Scientist: The target is a sterol carrier family protein from an unclassified Bifidobacterium: MAAIREQDISKGMAALDQWRKATEAHRGEPLEARLTFSPSGMPRNTWAMAVRYSLYLLENKAPGPGVEVRVAPWGAVKILDGPASDPHNLTPPDVIELEPDVWLRLACGLTKWSEEKDAGRISAIIGERDDLSALLPLD

The starting nanobody, numbered sequentially, is: EVQLVESGGGLVQPGRSLTLSCAASGFTVRTYFMGWYRQAPGKQRELVAAISLYMTYYADSVKGRFTISRDNAKNSIYLQMNSLRPEDTALYYCAAAEKGIPEPDYWGQGTQVTVSS

The predicted pose of the binder on its target:
Amino acid sequence: MAAIREQDISKGMAALDQWRKATEAHRGEPLEARLTFSPSGMPRNTWAMAVRYSLYLLENKAPGPGVEVRVAPWGAVKILDGPASDPHNLTPPDVIELEPDVWLRLACGLTKWSEEKDAGRISAIIGERDDLSALLPLD
Amino acid sequence: EVQLVESGGGLVQPGRSLTLSCAASGFTVRTYFMGWYRQAPGKQRELVAAISLYMTYYADSVKGRFTISRDNAKNSIYLQMNSLRPEDTALYYCAAAEKGIPEPDYWGQGTQVTVSS
């Protein structure tokens, strides 16, 4: 299944753009400030659509069944080569799980993968494929 | 066949607690995004809390008062609701999604929570 419904793609593009615009004033800030950036007042649906659209871009950039990238609670995709997982837990997936603000900072290029990972901001990594840096940002 | 069955709703006084349960069948709760939604009369259904593999999410209106949890052995999720307020009155739904929530793939029938004196 696609990360975002076809009918929602324009809303997803607009939501990701709104999130990207929110990062612009912060790009010159020190690392600690960039790592803690999370826009206030942004509606829940804008967060959800930005996550789903950015995951759609990721899936298109690196299709495959190998690693599940989860951005709770809004979305998940599978990417990269590898053996498929069974969603009924008969073959556990390789998983990367992150909070929405962490993911969107990465997707918009406010922070780099290594910066978030080294700061302990990745919620879970299960499996050996633990480096998304070559796929980011998702502009 | 996927089924979600909620239980634990009821009438309680403000400031009291309730625990909602959602038993799942036809899939493993560990592998899906699971959540609780609520719908008050005249309002749109809203996400209250969600749980995934290692993370939880809460609506701002319930943070610090509600706790979502999962029991993989019982294939169930729970919502502990503390310090209940009249504005928490709603029909509460369990939901499951493979690709995330705001668009769950499966819904329960709901359990009513009423908070009034």

Colleague: All structures and outcomes here are computed predictions, with nothing measured in a lab.

Scientist: The first candidate combines R30G, F33G and E103I. In CDR1, binder R30 grazes target R70, and F33 rests against target R70, A72, P73, G75 and A76. In CDR3, E103 forms salt bridges with target R5 and R52, near target D8. Does this candidate retain less predicted affinity than the start?

Colleague: Yes, it retains less, so the start remains the baseline. No reliable pose emerges. Losing the ring or the salt bridges could matter, but their effects can't be separated.

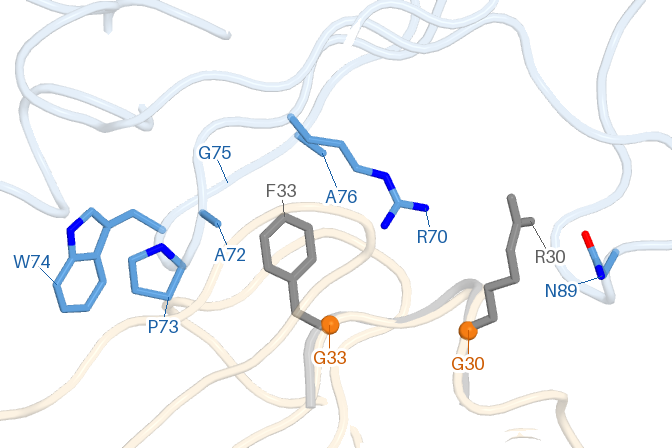
F33G and R30G are overlaid on the earlier pose near target R70, P73 and N89, with old side chains gray, new ones orange and target residues blue. In every panel, a dashed line is a polar contact in that particular model; only those that persist from model to model count as bonds in the text.

Scientist: F33Y alone adds a hydroxyl to the ring lying against the target loop around P73. True or false: candidate and baseline are predicted to bind about equally?

Colleague: False; modelled binding is worse. The pose is uncertain, but the site may not accommodate an extra polar group.

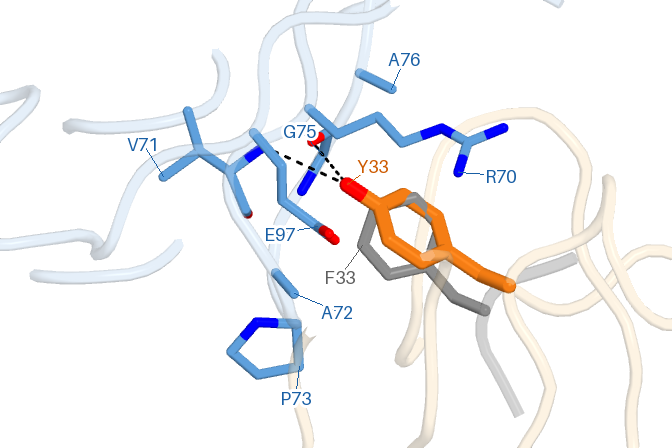
F33Y is shown with target R70, A72, P73 and E97.

Scientist: F33L replaces that same ring with a branched aliphatic side chain. Does it sacrifice predicted strength?

Colleague: Yes, it does, again without a dependable pose. Hydrophobicity alone seems insufficient, and F33 stays.

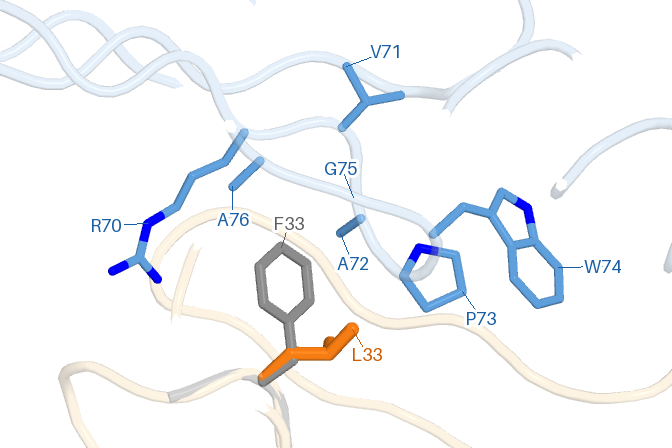
F33L is overlaid on the earlier pose beside target R70, P73 and A76.

Scientist: Next come Y32G and M55I. Binder Y32 brushes target P87, while M55 in CDR2 lies against target E97, L98, E99 and S123. Should this pair be avoided?

Colleague: No, it boosts predicted binding and becomes the baseline. I55 keeps those neighbours, adds target A72 and makes a backbone hydrogen bond to target E97. Binder L53 gains one to E97 too, and binder S52 bonds to target R70, although F33 loses some packing and binder I101 its bond to target P73. Branched isoleucine may steady CDR2, but neither change is isolated.

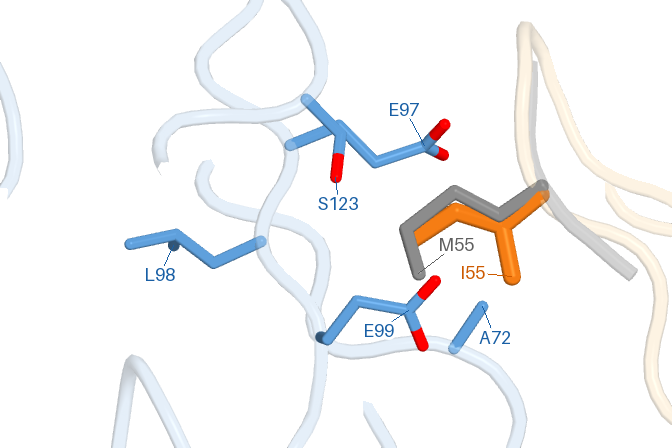
M55I is shown with target A72, E97, L98 and E99.

Scientist: Consider T31D with S52A. Binder T31's backbone hydrogen-bonds to target R70, and S52 bonds to target R70 and E97. Is less affinity expected than for the baseline?

Colleague: Yes, less. D31 keeps the backbone bond, but A52 only skims target A72 and E97. The missing hydroxyl is a plausible cause, though aspartate may contribute.

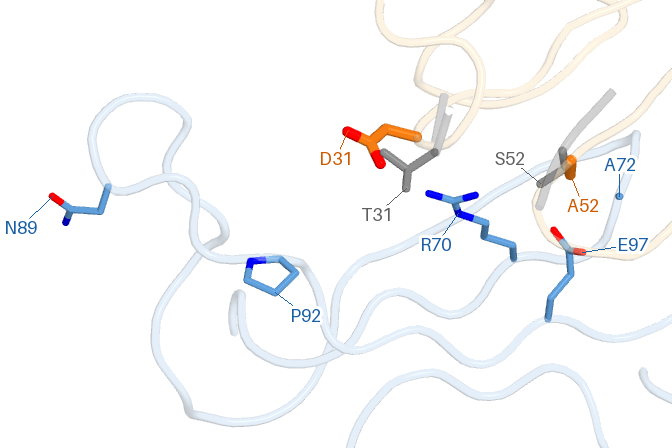
T31D and S52A are shown with target R70, A72 and E97.

Scientist: At those same contacts, T31D now comes with S52T, which keeps a hydroxyl. True or false: predicted binding about matches the baseline?

Colleague: False; it is far worse, with no trustworthy pose. Both candidates share D31, so threonine appears less tolerated than alanine, perhaps because its methyl crowds a tight site.

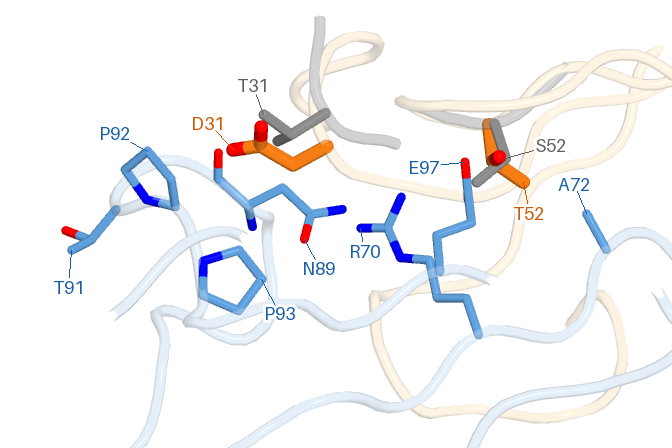
S52T and T31D are overlaid on the earlier pose near target R70, A72 and E97.

Scientist: Now take G32Y, L53Y and I101M. Binder G32 grazes target R70, L53 sits against target V95 and I126, and I101 lightly meets target P73, W74 and G75. Do these changes sacrifice strength?

Colleague: No, predicted strength improves greatly, and all three enter the baseline. The pose shifts. Y53 adds packing against target R70, while M101 lies against target W74 and makes backbone hydrogen bonds to target R52 and P73. F33 packs more fully, and Y32 only brushes R70. An aromatic face suits arginine, and flexible methionine may fit around tryptophan, but this candidate can't apportion credit.

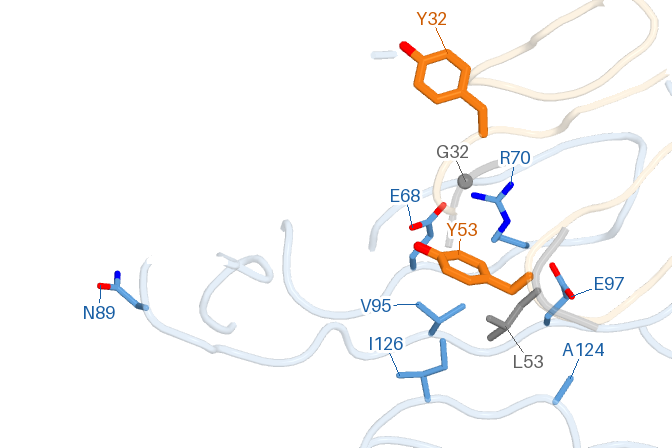
L53Y and G32Y are shown with target R70, V95, E97 and I126.

Scientist: In this baseline, F33 covers target R70, A72, P73, G75 and A76. Should F33L be avoided here?

Colleague: Yes, predicted binding drops sharply. Leucine keeps only target P73, suggesting that it takes a broad, flat ring to span this patch.

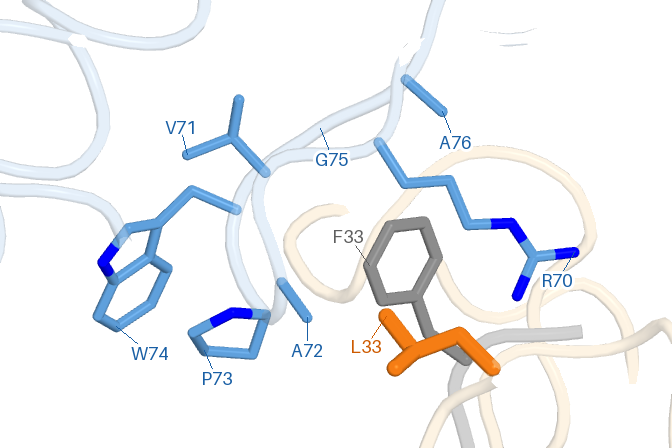
F33L is shown with target R70, A72, P73, G75 and A76.

Scientist: What about Y53L with G100Y? Binder Y53 contacts target R70, V95 and I126, and G100's backbone bonds to target R52. Does the candidate retain less predicted affinity?

Colleague: Yes, far less. L53 keeps target V95 and its backbone bond to target E97, but loses R70 and I126. Y100 meets target A48, R52 and W74 without glycine's hydrogen bond, and E103 stops packing against target R5. Either the lost ring or the added CDR3 bulk could be responsible.

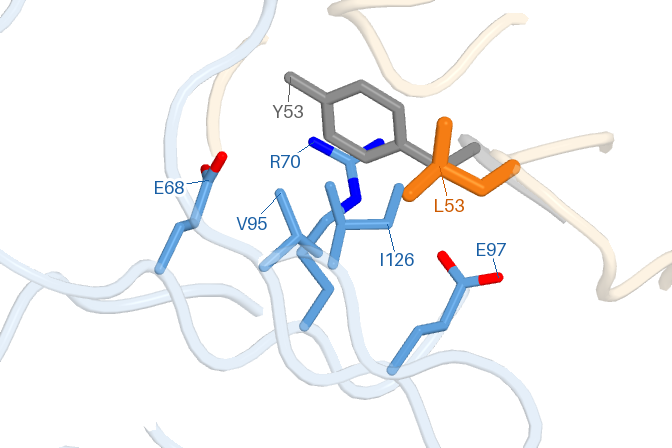
Y53L is shown with target R70, V95, E97 and I126.

Scientist: M101I alone changes the residue that lies against target W74 and bonds to target R52 and P73. True or false: modelled binding stays about equal?

Colleague: False; it is far worse. I101 keeps the backbone bond to P73 but loses the other contacts. This isolates a benefit of methionine, whose unbranched chain probably lets CDR3 settle against the target.

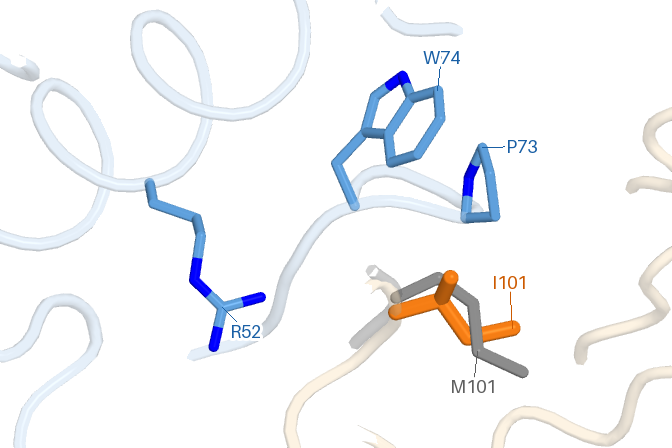
M101I is shown with target R52, P73 and W74.

Scientist: Take R30S, Y53A and E98R together. Binder R30 and E98 have no consistent target partner, while Y53 spans target R70, V95 and I126. Is strength sacrificed?

Colleague: Yes, predicted strength falls steeply, and the binder can't be placed reliably. Removing the tyrosine ring is a likely contributor, though the other changes could alter loop shape or charge balance.

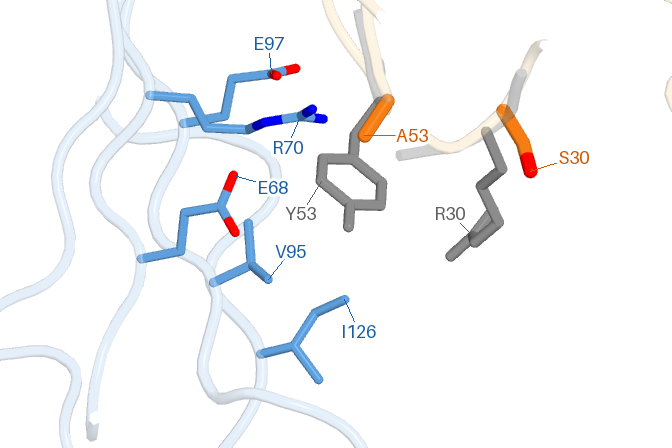
Y53A and R30S are shown with target R70, V95 and I126.

Scientist: Another candidate pairs Y32Q with F33W. Y32 just reaches target R70, and F33 covers R70 and the neighbouring target loop. Should these changes be avoided?

Colleague: As a pair, yes; expected binding drops greatly, leaving the pose unresolved. Tryptophan may be too large, consistent with tyrosine faring poorly there, but Q32 could also matter.

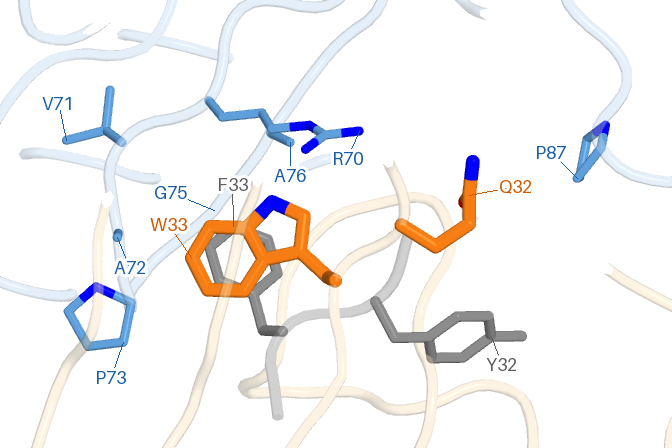
F33W and Y32Q are shown with target R70, P73, A76 and P87.

Scientist: Next are R30K and I55V. R30 has no lasting contact, while I55 nestles against target A72, E97, L98 and E99. Does the candidate keep less predicted affinity?

Colleague: Yes, much less. K30 finds no stable partner either, and V55 keeps the backbone bond to E97 but loses L98. Shorter reach may matter, though the contacts don't explain so large a drop.

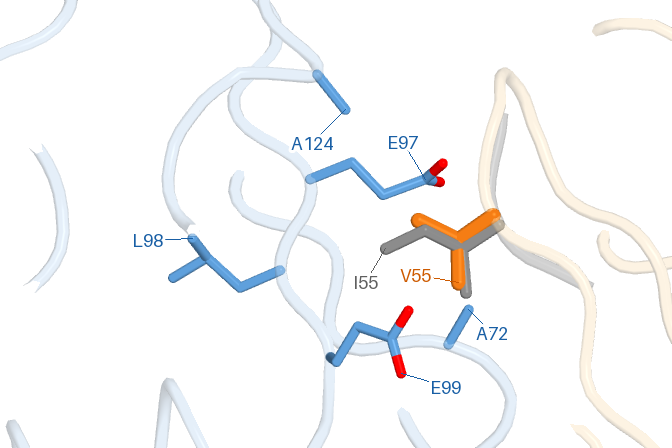
I55V is shown with target A72, E97, L98 and E99.

Scientist: I55T alone puts a polar side chain into that same patch. True or false: it is predicted to bind about as well as the baseline?

Colleague: False; it comes out worse. T55 adds a hydrogen bond to target E97 but loses target A72 and L98. The new bond apparently doesn't repay the lost nonpolar packing.

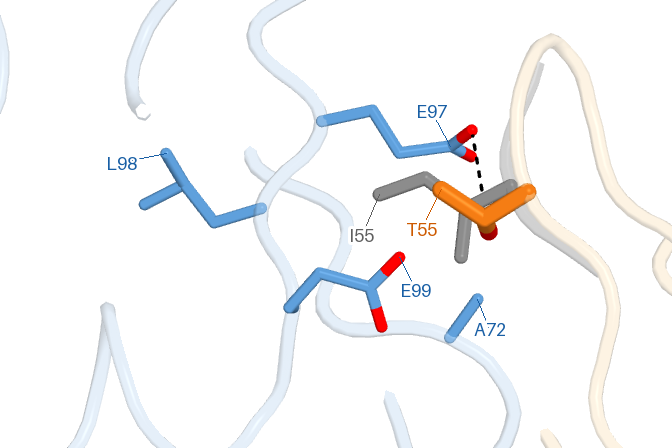
I55T is shown with target A72, E97, L98 and E99.

Scientist: Binder Y57 in CDR2 hydrogen-bonds to target R44 and leans on target R44, P73 and W74. Does Y57V sacrifice predicted strength?

Colleague: Yes, a great deal. V57 reaches only P73, and E103 loses its packing against target R5. Valine presumably lacks the reach, ring and hydroxyl that suit this surface.

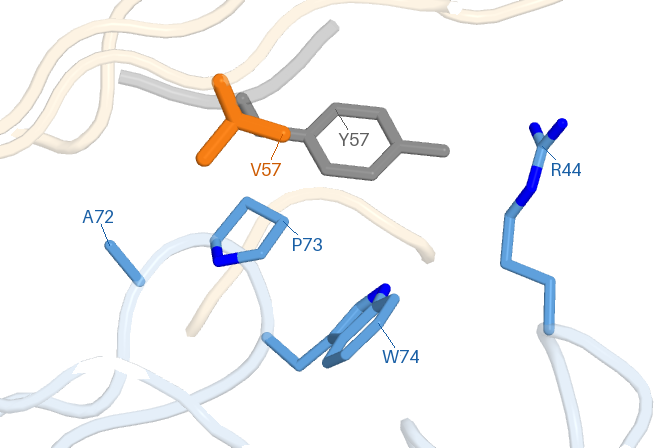
Y57V is shown with target R44, P73 and W74.

Scientist: Binder P102 in CDR3 makes only glancing contact with target A48, R52 and W74. Should P102A be avoided?

Colleague: No, it boosts predicted binding and is kept. A102 rests against target R52, possibly because removing proline's constraint lets the loop sit more snugly.

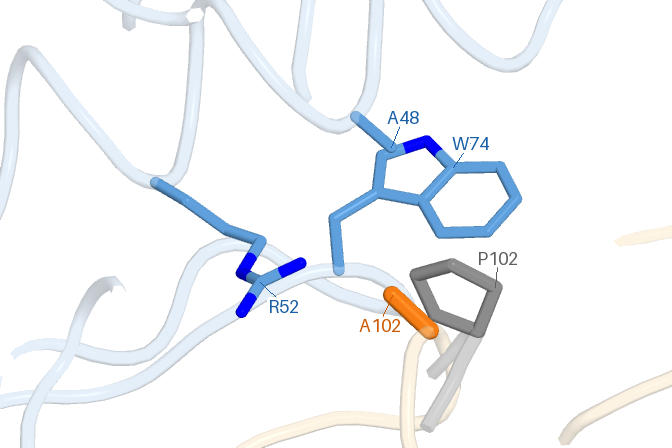
P102A is shown with target A48, R52 and W74.

Scientist: Which design is best overall?

Colleague: The one carrying L53Y, M55I, I101M and P102A. Its interface is confidently modelled, and it is predicted to bind far better than the start: EVQLVESGGGLVQPGRSLTLSCAASGFTVRTYFMGWYRQAPGKQRELVAAISYYITYYADSVKGRFTISRDNAKNSIYLQMNSLRPEDTALYYCAAAEKGMAEPDYWGQGTQVTVSS

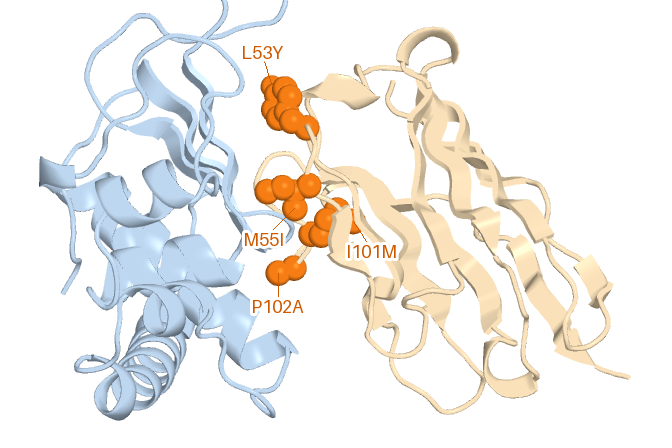
The final complex shows the target in pale blue and the binder in pale orange, with side chains that differ from the start as orange spheres.

Scientist: What does this target want from a binder?

Colleague: The predictions favor aromatic rings at particular sites: phenylalanine at binder 33 over target R70 and the P73 loop, tyrosine at 57 against target R44 and W74, and probably tyrosine at 53 across target R70, V95 and I126. Around target E97, they favor CDR2 backbone hydrogen bonds, a small serine at 52 and isoleucine at 55, which reaches target A72 and L98.

In CDR3, they favor methionine at 101 and alanine at 102. Binder E103's salt bridges to target R5 and R52 also appear in the best design, as do backbone bonds from binder T31 to target R70 and binder K99 to target A76, though none is tested alone. The predictions argue against reshaping the ring at 33, removing it at 57, or putting threonine at 55 or isoleucine at 101. Less certainly, because other changes accompany them, they also disfavor replacing serine 52, shrinking 53, or adding bulk at 100.